The target is the SMC hinge domain of structural maintenance of chromosomes protein 4 from Dictyostelium discoideum.

Target sequence: SGIHGRLGDLGAIDQKYDVAISTAAFSQMDNIIVETTAAAEACVELLRKENLGRATFMILENLEYQRQNLGPVQTPNNTPRLFDLIKMKDEKKYATAFFTAVGHTLVADTLDEATKIA

Starting nanobody, numbered sequentially along the chain: EVQLVESGGGLVQPGRSLTLSCAASGFTISNDVMGWYRQAPGKQRELVALILGRITYYADSVKGRFTISRDNAKNSIYLQMNSLRPEDTALYYCAKIDIYNPELDPDDFDYWGQGTQVTVSS

Structure prediction before any mutation:
Amino acid sequence: SGIHGRLGDLGAIDQKYDVAISTAAFSQMDNIIVETTAAAEACVELLRKENLGRATFMILENLEYQRQNLGPVQTPNNTPRLFDLIKMKDEKKYATAFFTAVGHTLVADTLDEATKIA
Amino acid sequence: EVQLVESGGGLVQPGRSLTLSCAASGFTISNDVMGWYRQAPGKQRELVALILGRITYYADSVKGRFTISRDNAKNSIYLQMNSLRPEDTALYYCAKIDIYNPELDPDDFDYWGQGTQVTVSS
């Protein structure tokens, strides 16, 4: 059907980063990952027709431009990107979606956020 | 090939609870849109609950009383029905929802189970 599920269910990260990943990507972890615009539109129509509520989608075919950005980058003090720490259920399929969510987030930045919360 | 088998229906008193089960074969439910529908005598089949990924949606008439869930290890979905009312009396169907053709023929067994009867006697 071209529906893969919720972004937060398609990858895992070491639990010591749970607060960091939630802080960095809280708005996007509930996004529904779909292959095509057609799949997203069909889901929206189903939810609207049945008066069931809203969903936000990430459309994989529209995210392929991100693939050129996935490679290793130089970071300050070799600080890891949060993106690089995610163990994805299918890296080839979902990497662009996770990059959209956290591709520019460094672990040091998220630890600063988590320290403020604690 | 694709097969959905509902179970767990029965006769219950108002205010009681019942859990429906739907076992799927011929496909893996983890990535599919699945739902529970019901049809009372003389009425059109209506959507009761929908699960899309791990996100759940409910018809207004059952919000707060019914819970849909998915167990990927058992390739099954469930409907927990609490605080049952006489108006919940219906034949309950499990469905694999084709989002491109959501109005599939109810007699097409590739997308619907056979149904399980829930009767709430007043």

All structures and effects on binding below come from a prediction model, so they are plausible guesses rather than measurements.

Q: In the starting binder, Tyr100 lies against target Ala38, Ala39 and Ala42 and hydrogen-bonds to the Ser1 backbone, while Asn31 and Ala59 only graze the target. What does Asn31Ile + Ala59Trp + Tyr100Leu do?

A: The modelled interface deteriorates, and the start remains the running best. The new binder cannot be placed reliably. Losing the tyrosine's contacts is a plausible cause, but no substitution can be singled out.

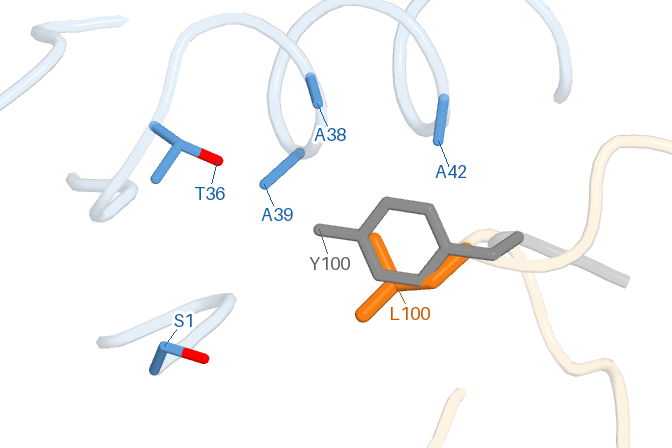
Tyr100Leu, with the old side chain gray, the new one orange, and target residues including Ser1, Ala38, Ala39 and Ala42 blue. Only one of the repeated predictions is pictured each time, with dashes for its possible hydrogen bonds; only those that persist from model to model count as bonds in the text.

Q: Binder Tyr57 touches target Leu47 and Leu52 and hydrogen-bonds to the target's Arg54 backbone. Binder Ile55 brushes target Arg6 and Asp30, and binder Pro102 brushes target Leu46 and Lys49. How does Ile55Thr + Tyr57Phe + Pro102Lys fare?

A: The prediction is essentially unchanged, so nothing is kept. Phe57 trades the hydrogen bond for contact with target Ile32 and Ala55, and Thr55 bonds to the target's Arg6 backbone. Lys102 finds no lasting partner and binder Leu52 loses its packing, so gains and losses may cancel.

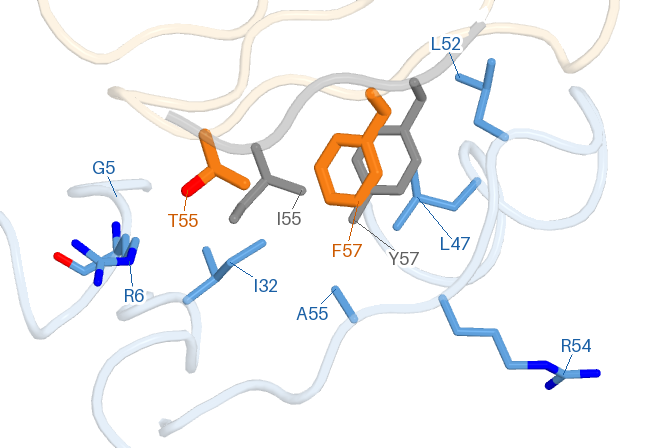
Tyr57Phe and Ile55Thr near target Arg6, Ile32, Leu47, Leu52 and Ala55.

Q: Binder Asn31 and Asp32 lightly touch the target's N-terminus, and Tyr57 rests on target Leu47 and Leu52. What follows from Asn31Asp + Asp32Glu + Tyr57Phe?

A: A large predicted gain makes this the running best. Asp31 forms a backbone hydrogen bond with target Ser1, Glu32 has no stable contact, and Phe57 nestles among target Ile32, Leu47, Leu52 and Ala55. That nonpolar patch plausibly suits a ring without a hydroxyl, although the previous design also had Phe57 and the credit cannot be divided here.

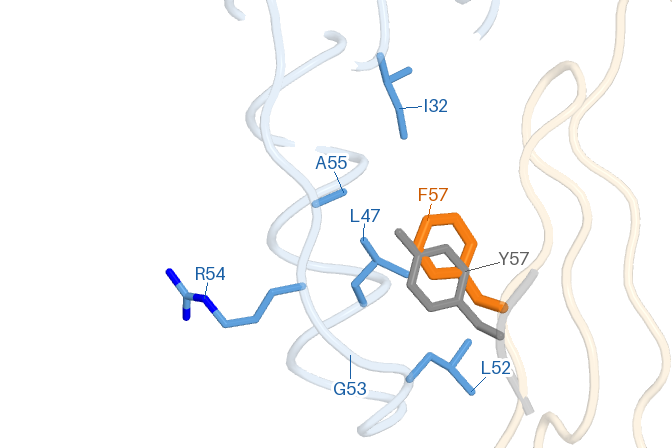
Tyr57Phe beside target Ile32, Leu47, Leu52 and Ala55.

Q: Binder Arg54 lies against target Asp9 and near Lys89, binder Ile55 meets target Arg6 and Ile32, and Phe57 covers the nonpolar patch. What is expected of Arg54His + Ile55Gln + Phe57Ile?

A: It is expected to hurt badly and is dropped. His54 hydrogen-bonds to target Asp9, but Gln55 loses target Arg6, and Ile57 loses target Ile32 and Ala55. Thinner nonpolar packing could be responsible, though the three effects are entangled.

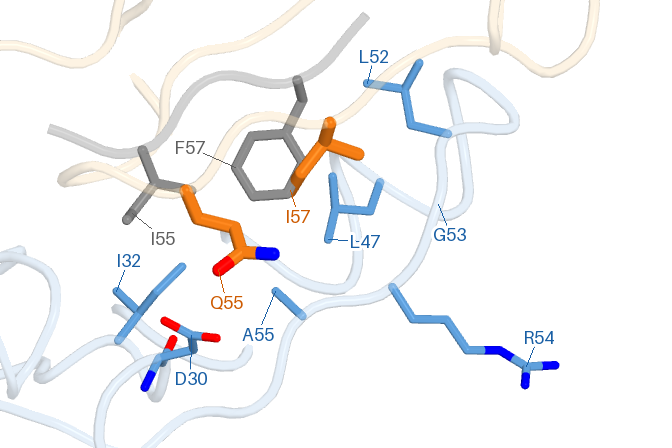
Phe57Ile and Ile55Gln with target Asp30, Ile32, Leu47, Leu52 and Ala55.

Q: Binder Leu52 contacts target Ile3 and Cys43, Pro102 skims target Leu46, and binder Phe109 has no regular partner. Where does Leu52Ile + Pro102Lys + Phe109Arg lead?

A: The modelled interface holds about level, and the running best stands. Ile52 adds target Ile32 and Leu47. However, Arg109 brings a positive charge near target Lys49, whose salt bridge to binder Glu103 disappears. Poorer electrostatics may offset the extra packing.

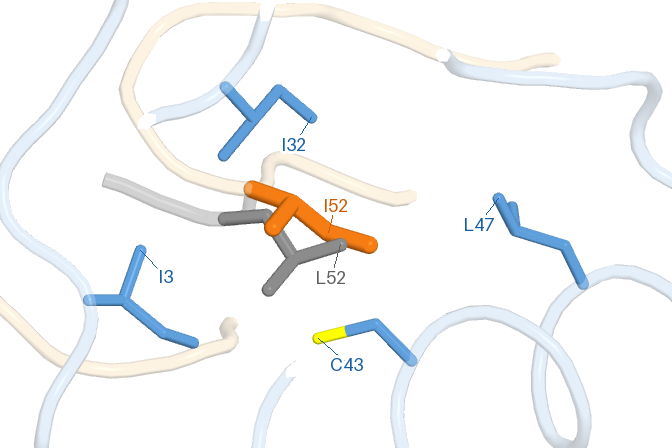
Leu52Ile among target Ile3, Ile32, Cys43 and Leu47.

Q: Binder Arg54 touches target Asp9, with the similarly charged target Lys89 close by. What does Arg54Tyr do alone?

A: It gives a slight predicted loss and is not kept. Tyr54 still touches Asp9, while binder Leu52 exchanges target Ile3 for target Phe57. Merely removing the positive charge seems insufficient to help.

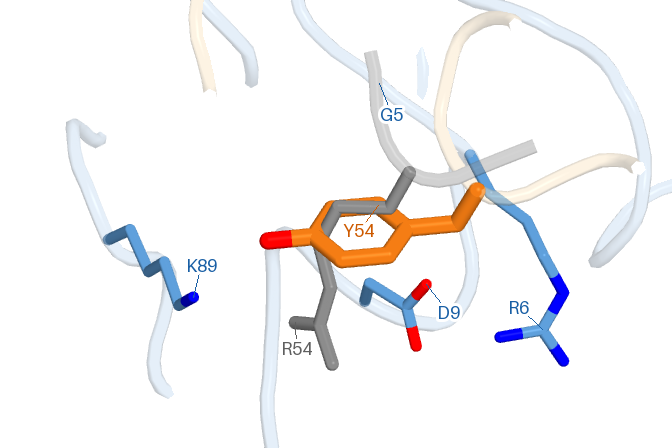
Arg54Tyr near target Gly5, Arg6, Asp9 and Lys89.

Q: Binder Phe57 spans target Ile32, Leu47, Leu52 and Ala55. How does Phe57Leu compare?

A: There is little predicted difference, and Phe57 stays. Leu57 retains only target Leu52, while binder Asp31 and Arg54 pair backbones with target Ser1 and His4. Those bonds may compensate, and an aromatic ring appears dispensable.

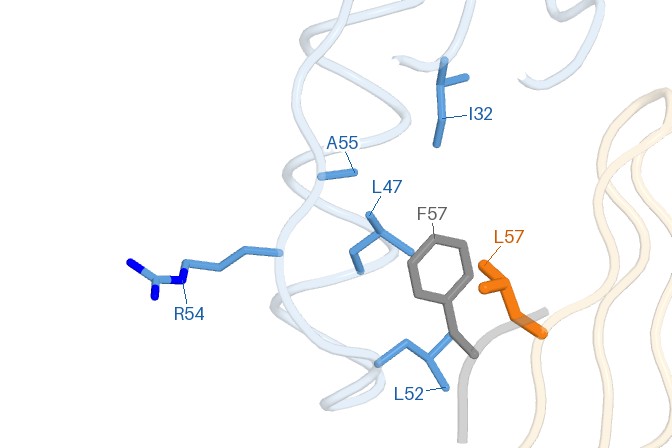
Phe57Leu with target Ile32, Leu47, Leu52 and Ala55.

Q: Binder Leu50, in CDR2, sits against target Leu46 and Leu52. What happens with Leu50Phe?

A: The modelled interface deteriorates, so leucine is retained. Phe50 additionally reaches target Leu47, but binder Leu52 loses target Cys43. The larger ring may disturb its neighbour's fit, so added contact need not be a benefit.

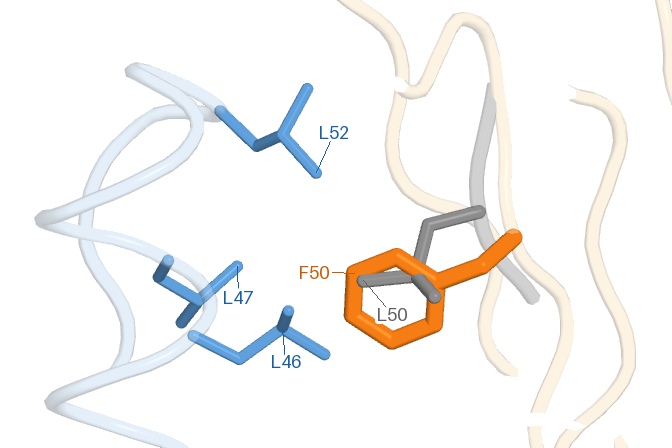
Leu50Phe beside target Leu46, Leu47 and Leu52.

Q: In CDR1, binder Asp31 makes a backbone hydrogen bond with target Ser1. What is the effect of Asp31Tyr?

A: This is a predicted loss, and Asp31 stays. Tyr31 leans on target His4 in place of that bond, and binder Glu103 loses its salt bridge to target Lys49. A small polar residue may fit better beside the target's N-terminus.

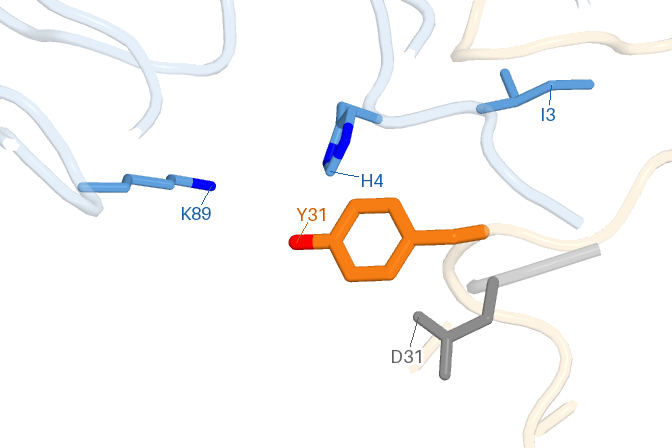
Asp31Tyr near target Ile3, His4 and Lys89, with the old binder laid onto the new pose.

Q: Binder Arg54 still lies against target Asp9 and near target Lys89. How does Arg54Glu fare?

A: The modelled interface improves, and Glu54 joins the running best. It is no longer a positive charge near Lys89, but it is a negative one near Asp9, so the contacts do not readily explain the gain. Since neutral tyrosine brought no benefit, longer-range attraction to Lys89 is one possibility.

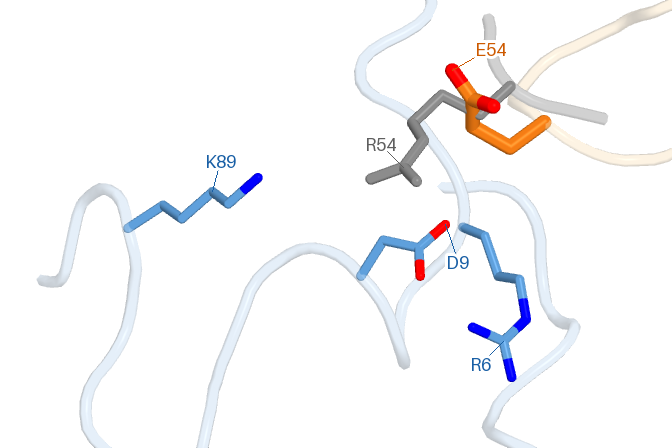
Arg54Glu with target Arg6, Asp9 and Lys89.

Q: Binder Glu103, in CDR3, forms a salt bridge with target Lys49. What does Glu103Asp change?

A: It is expected to help slightly and is carried forward. Asp103 makes the same bridge. Its shorter side chain may give up less freedom in doing so, although the contacts show no difference.

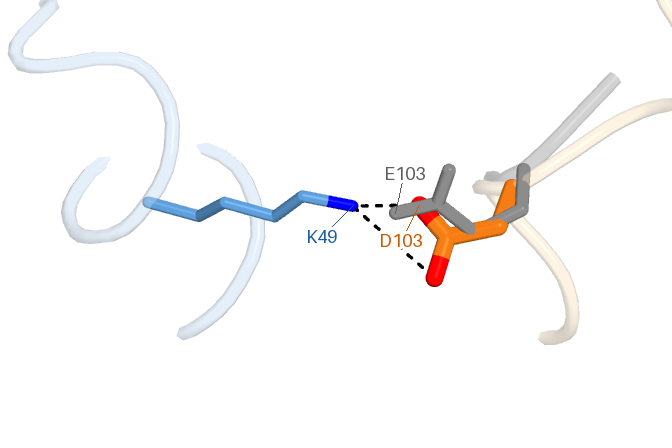
Glu103Asp beside target Lys49.

Q: Binder Pro102 makes only glancing contact with target Leu46 and Lys49. What does Pro102Lys do by itself?

A: It is expected to hurt, so proline remains. Lys102 holds no target residue steadily, and binder Ile99 loses target Ile3 as the loop's contacts rearrange. Proline may help shape CDR3, and accompanying substitutions may have masked this cost in the earlier Lys102 designs.

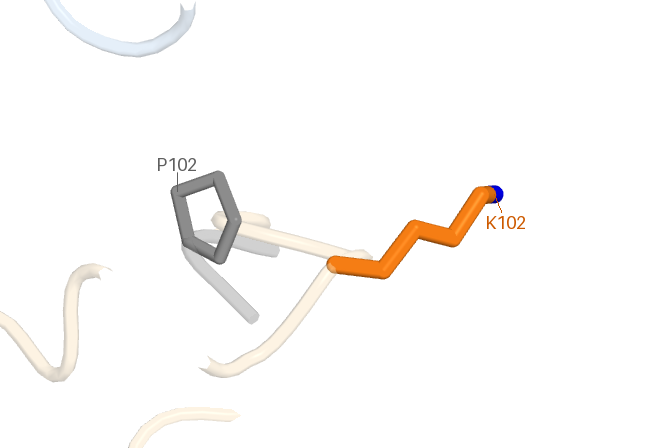
Pro102Lys, with the old binder laid onto the new pose and no target residue near enough to draw.

Q: Binder Gly53 pairs backbones with target Arg6, binder Phe57 touches target Leu47, Leu52 and Ala55, and Asp103 bridges to target Lys49. What comes of Gly53Ser + Phe57Ile + Asp103Glu?

A: The prediction hardly moves, and none is adopted. Ser53 bonds to the target's His4 backbone, Ile57 keeps both leucines, and Glu103 loses the bridge. A new salt bridge between binder Glu54 and target Lys89 may make up the difference.

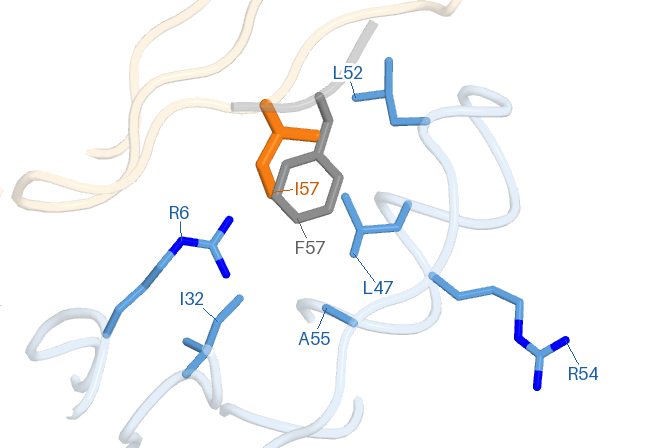
Phe57Ile near target Ile32, Leu47, Leu52 and Ala55.

Q: Binder Ile55 rests on target Arg6, Asp30 and Ile32. How does Ile55Val compare?

A: The modelled interface is about as good, and isoleucine stays. Val55 keeps Arg6 and Ile32, suggesting that the Asp30 contact contributes little.

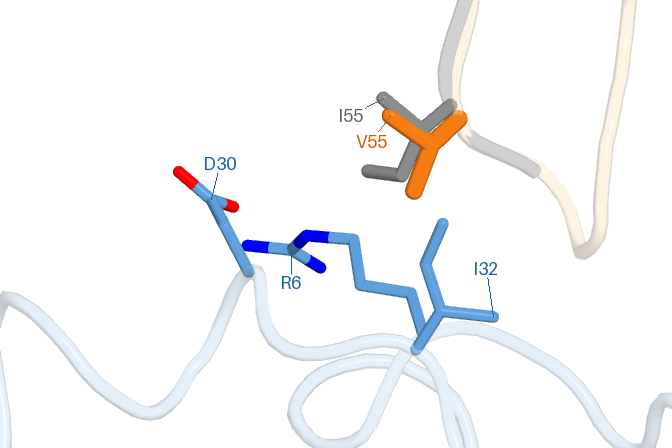
Ile55Val with target Arg6, Asp30 and Ile32.

Q: Ile55Ser puts a small polar side chain where the binder meets target Arg6, Asp30 and Ile32. What is the result?

A: It is predicted to be roughly neutral, leaving the running best in place. The binder shifts, and Ser55 hydrogen-bonds to target Asp9 and the Arg6 backbone, while binder Leu52 loses its packing. Polar contacts appear to replace nonpolar ones in the altered pose.

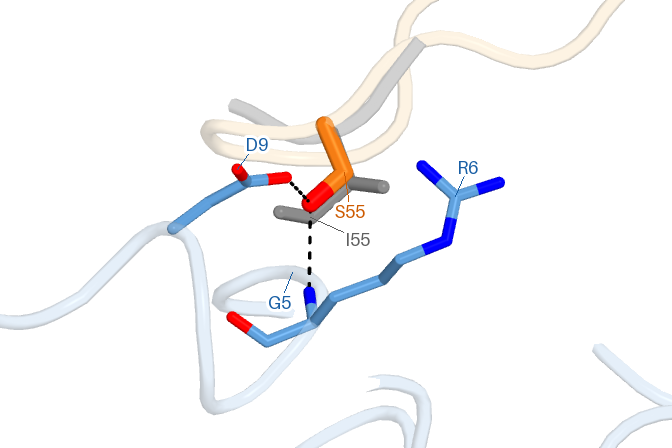
Ile55Ser near target Gly5, Arg6 and Asp9, with the old binder laid onto the new pose.

Q: Binder Ile99, in CDR3, touches target Ile3 and Ala42. What does Ile99Pro do?

A: The result is a predicted loss, and the design is set aside. Pro99 keeps Ala42 but not Ile3. Its shorter reach or its restricted backbone probably suits this nonpolar spot less well.

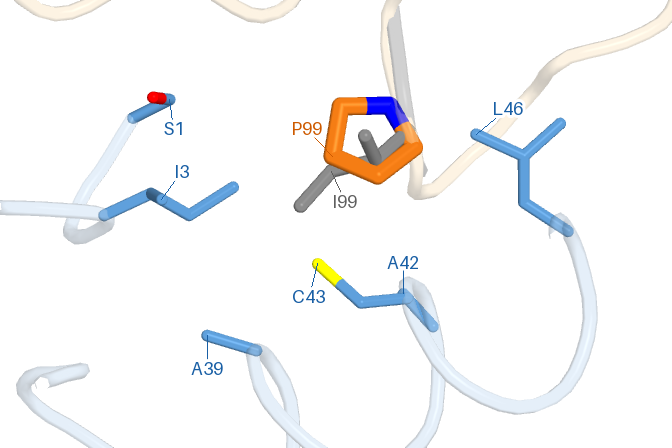
Ile99Pro among target Ile3, Ala39, Ala42 and Cys43.

Q: Binder Phe57 lies on target Leu47, Leu52 and Ala55. What is expected of Phe57Tyr?

A: The modelled interface deteriorates, so phenylalanine is kept. Tyr57 holds the leucines but loses Ala55. This comparison isolates the hydroxyl and, given that leucine was tolerated, suggests that the patch cares more about a nonpolar partner than an aromatic one.

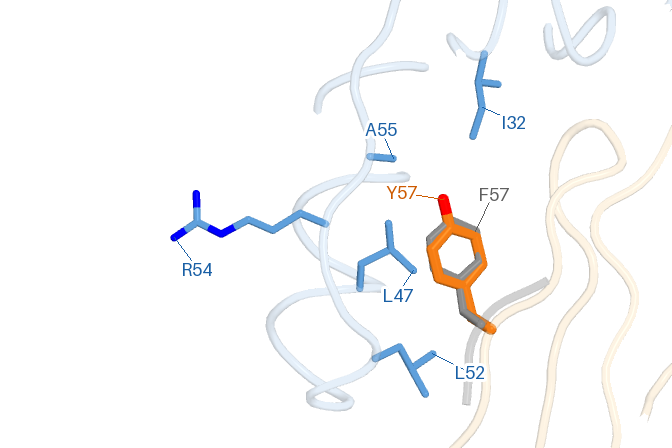
Phe57Tyr beside target Ile32, Leu47, Leu52 and Ala55.

The best design overall carries Asn31Asp + Asp32Glu + Arg54Glu + Tyr57Phe + Glu103Asp. It is a large predicted gain over the start, with an interface modelled at moderate confidence.

Final sequence: EVQLVESGGGLVQPGRSLTLSCAASGFTISDEVMGWYRQAPGKQRELVALILGEITFYADSVKGRFTISRDNAKNSIYLQMNSLRPEDTALYYCAKIDIYNPDLDPDDFDYWGQGTQVTVSS

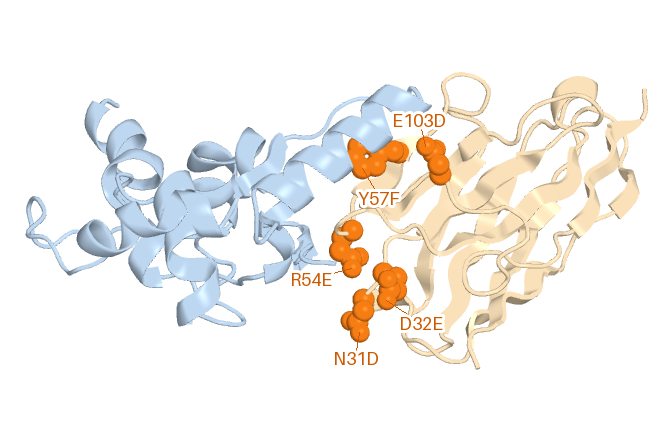
The whole final complex, with the target pale blue, the binder pale orange, and side chains that differ from the start as orange spheres.

The predictions favor a binder that covers the target's nonpolar helix face and nearby Ile32 with hydrophobic side chains. Binder Leu47 in the framework, Leu50, Leu52 and Phe57 in CDR2, and Ile99 and Tyr100 in CDR3 carry that packing. Position 57 accepts phenylalanine or leucine, while position 55 is more forgiving of polarity, taking isoleucine, valine or serine.

Around this core, they favor acidic binder residues: aspartate at 103 facing target Lys49, glutamate at 54, and Asp31 with Glu32, although the separate contributions of that pair remain unresolved. They disfavor bulky rings at binder positions 31 and 50, a hydroxyl on the ring at 57, proline at 99, and lysine in place of Pro102.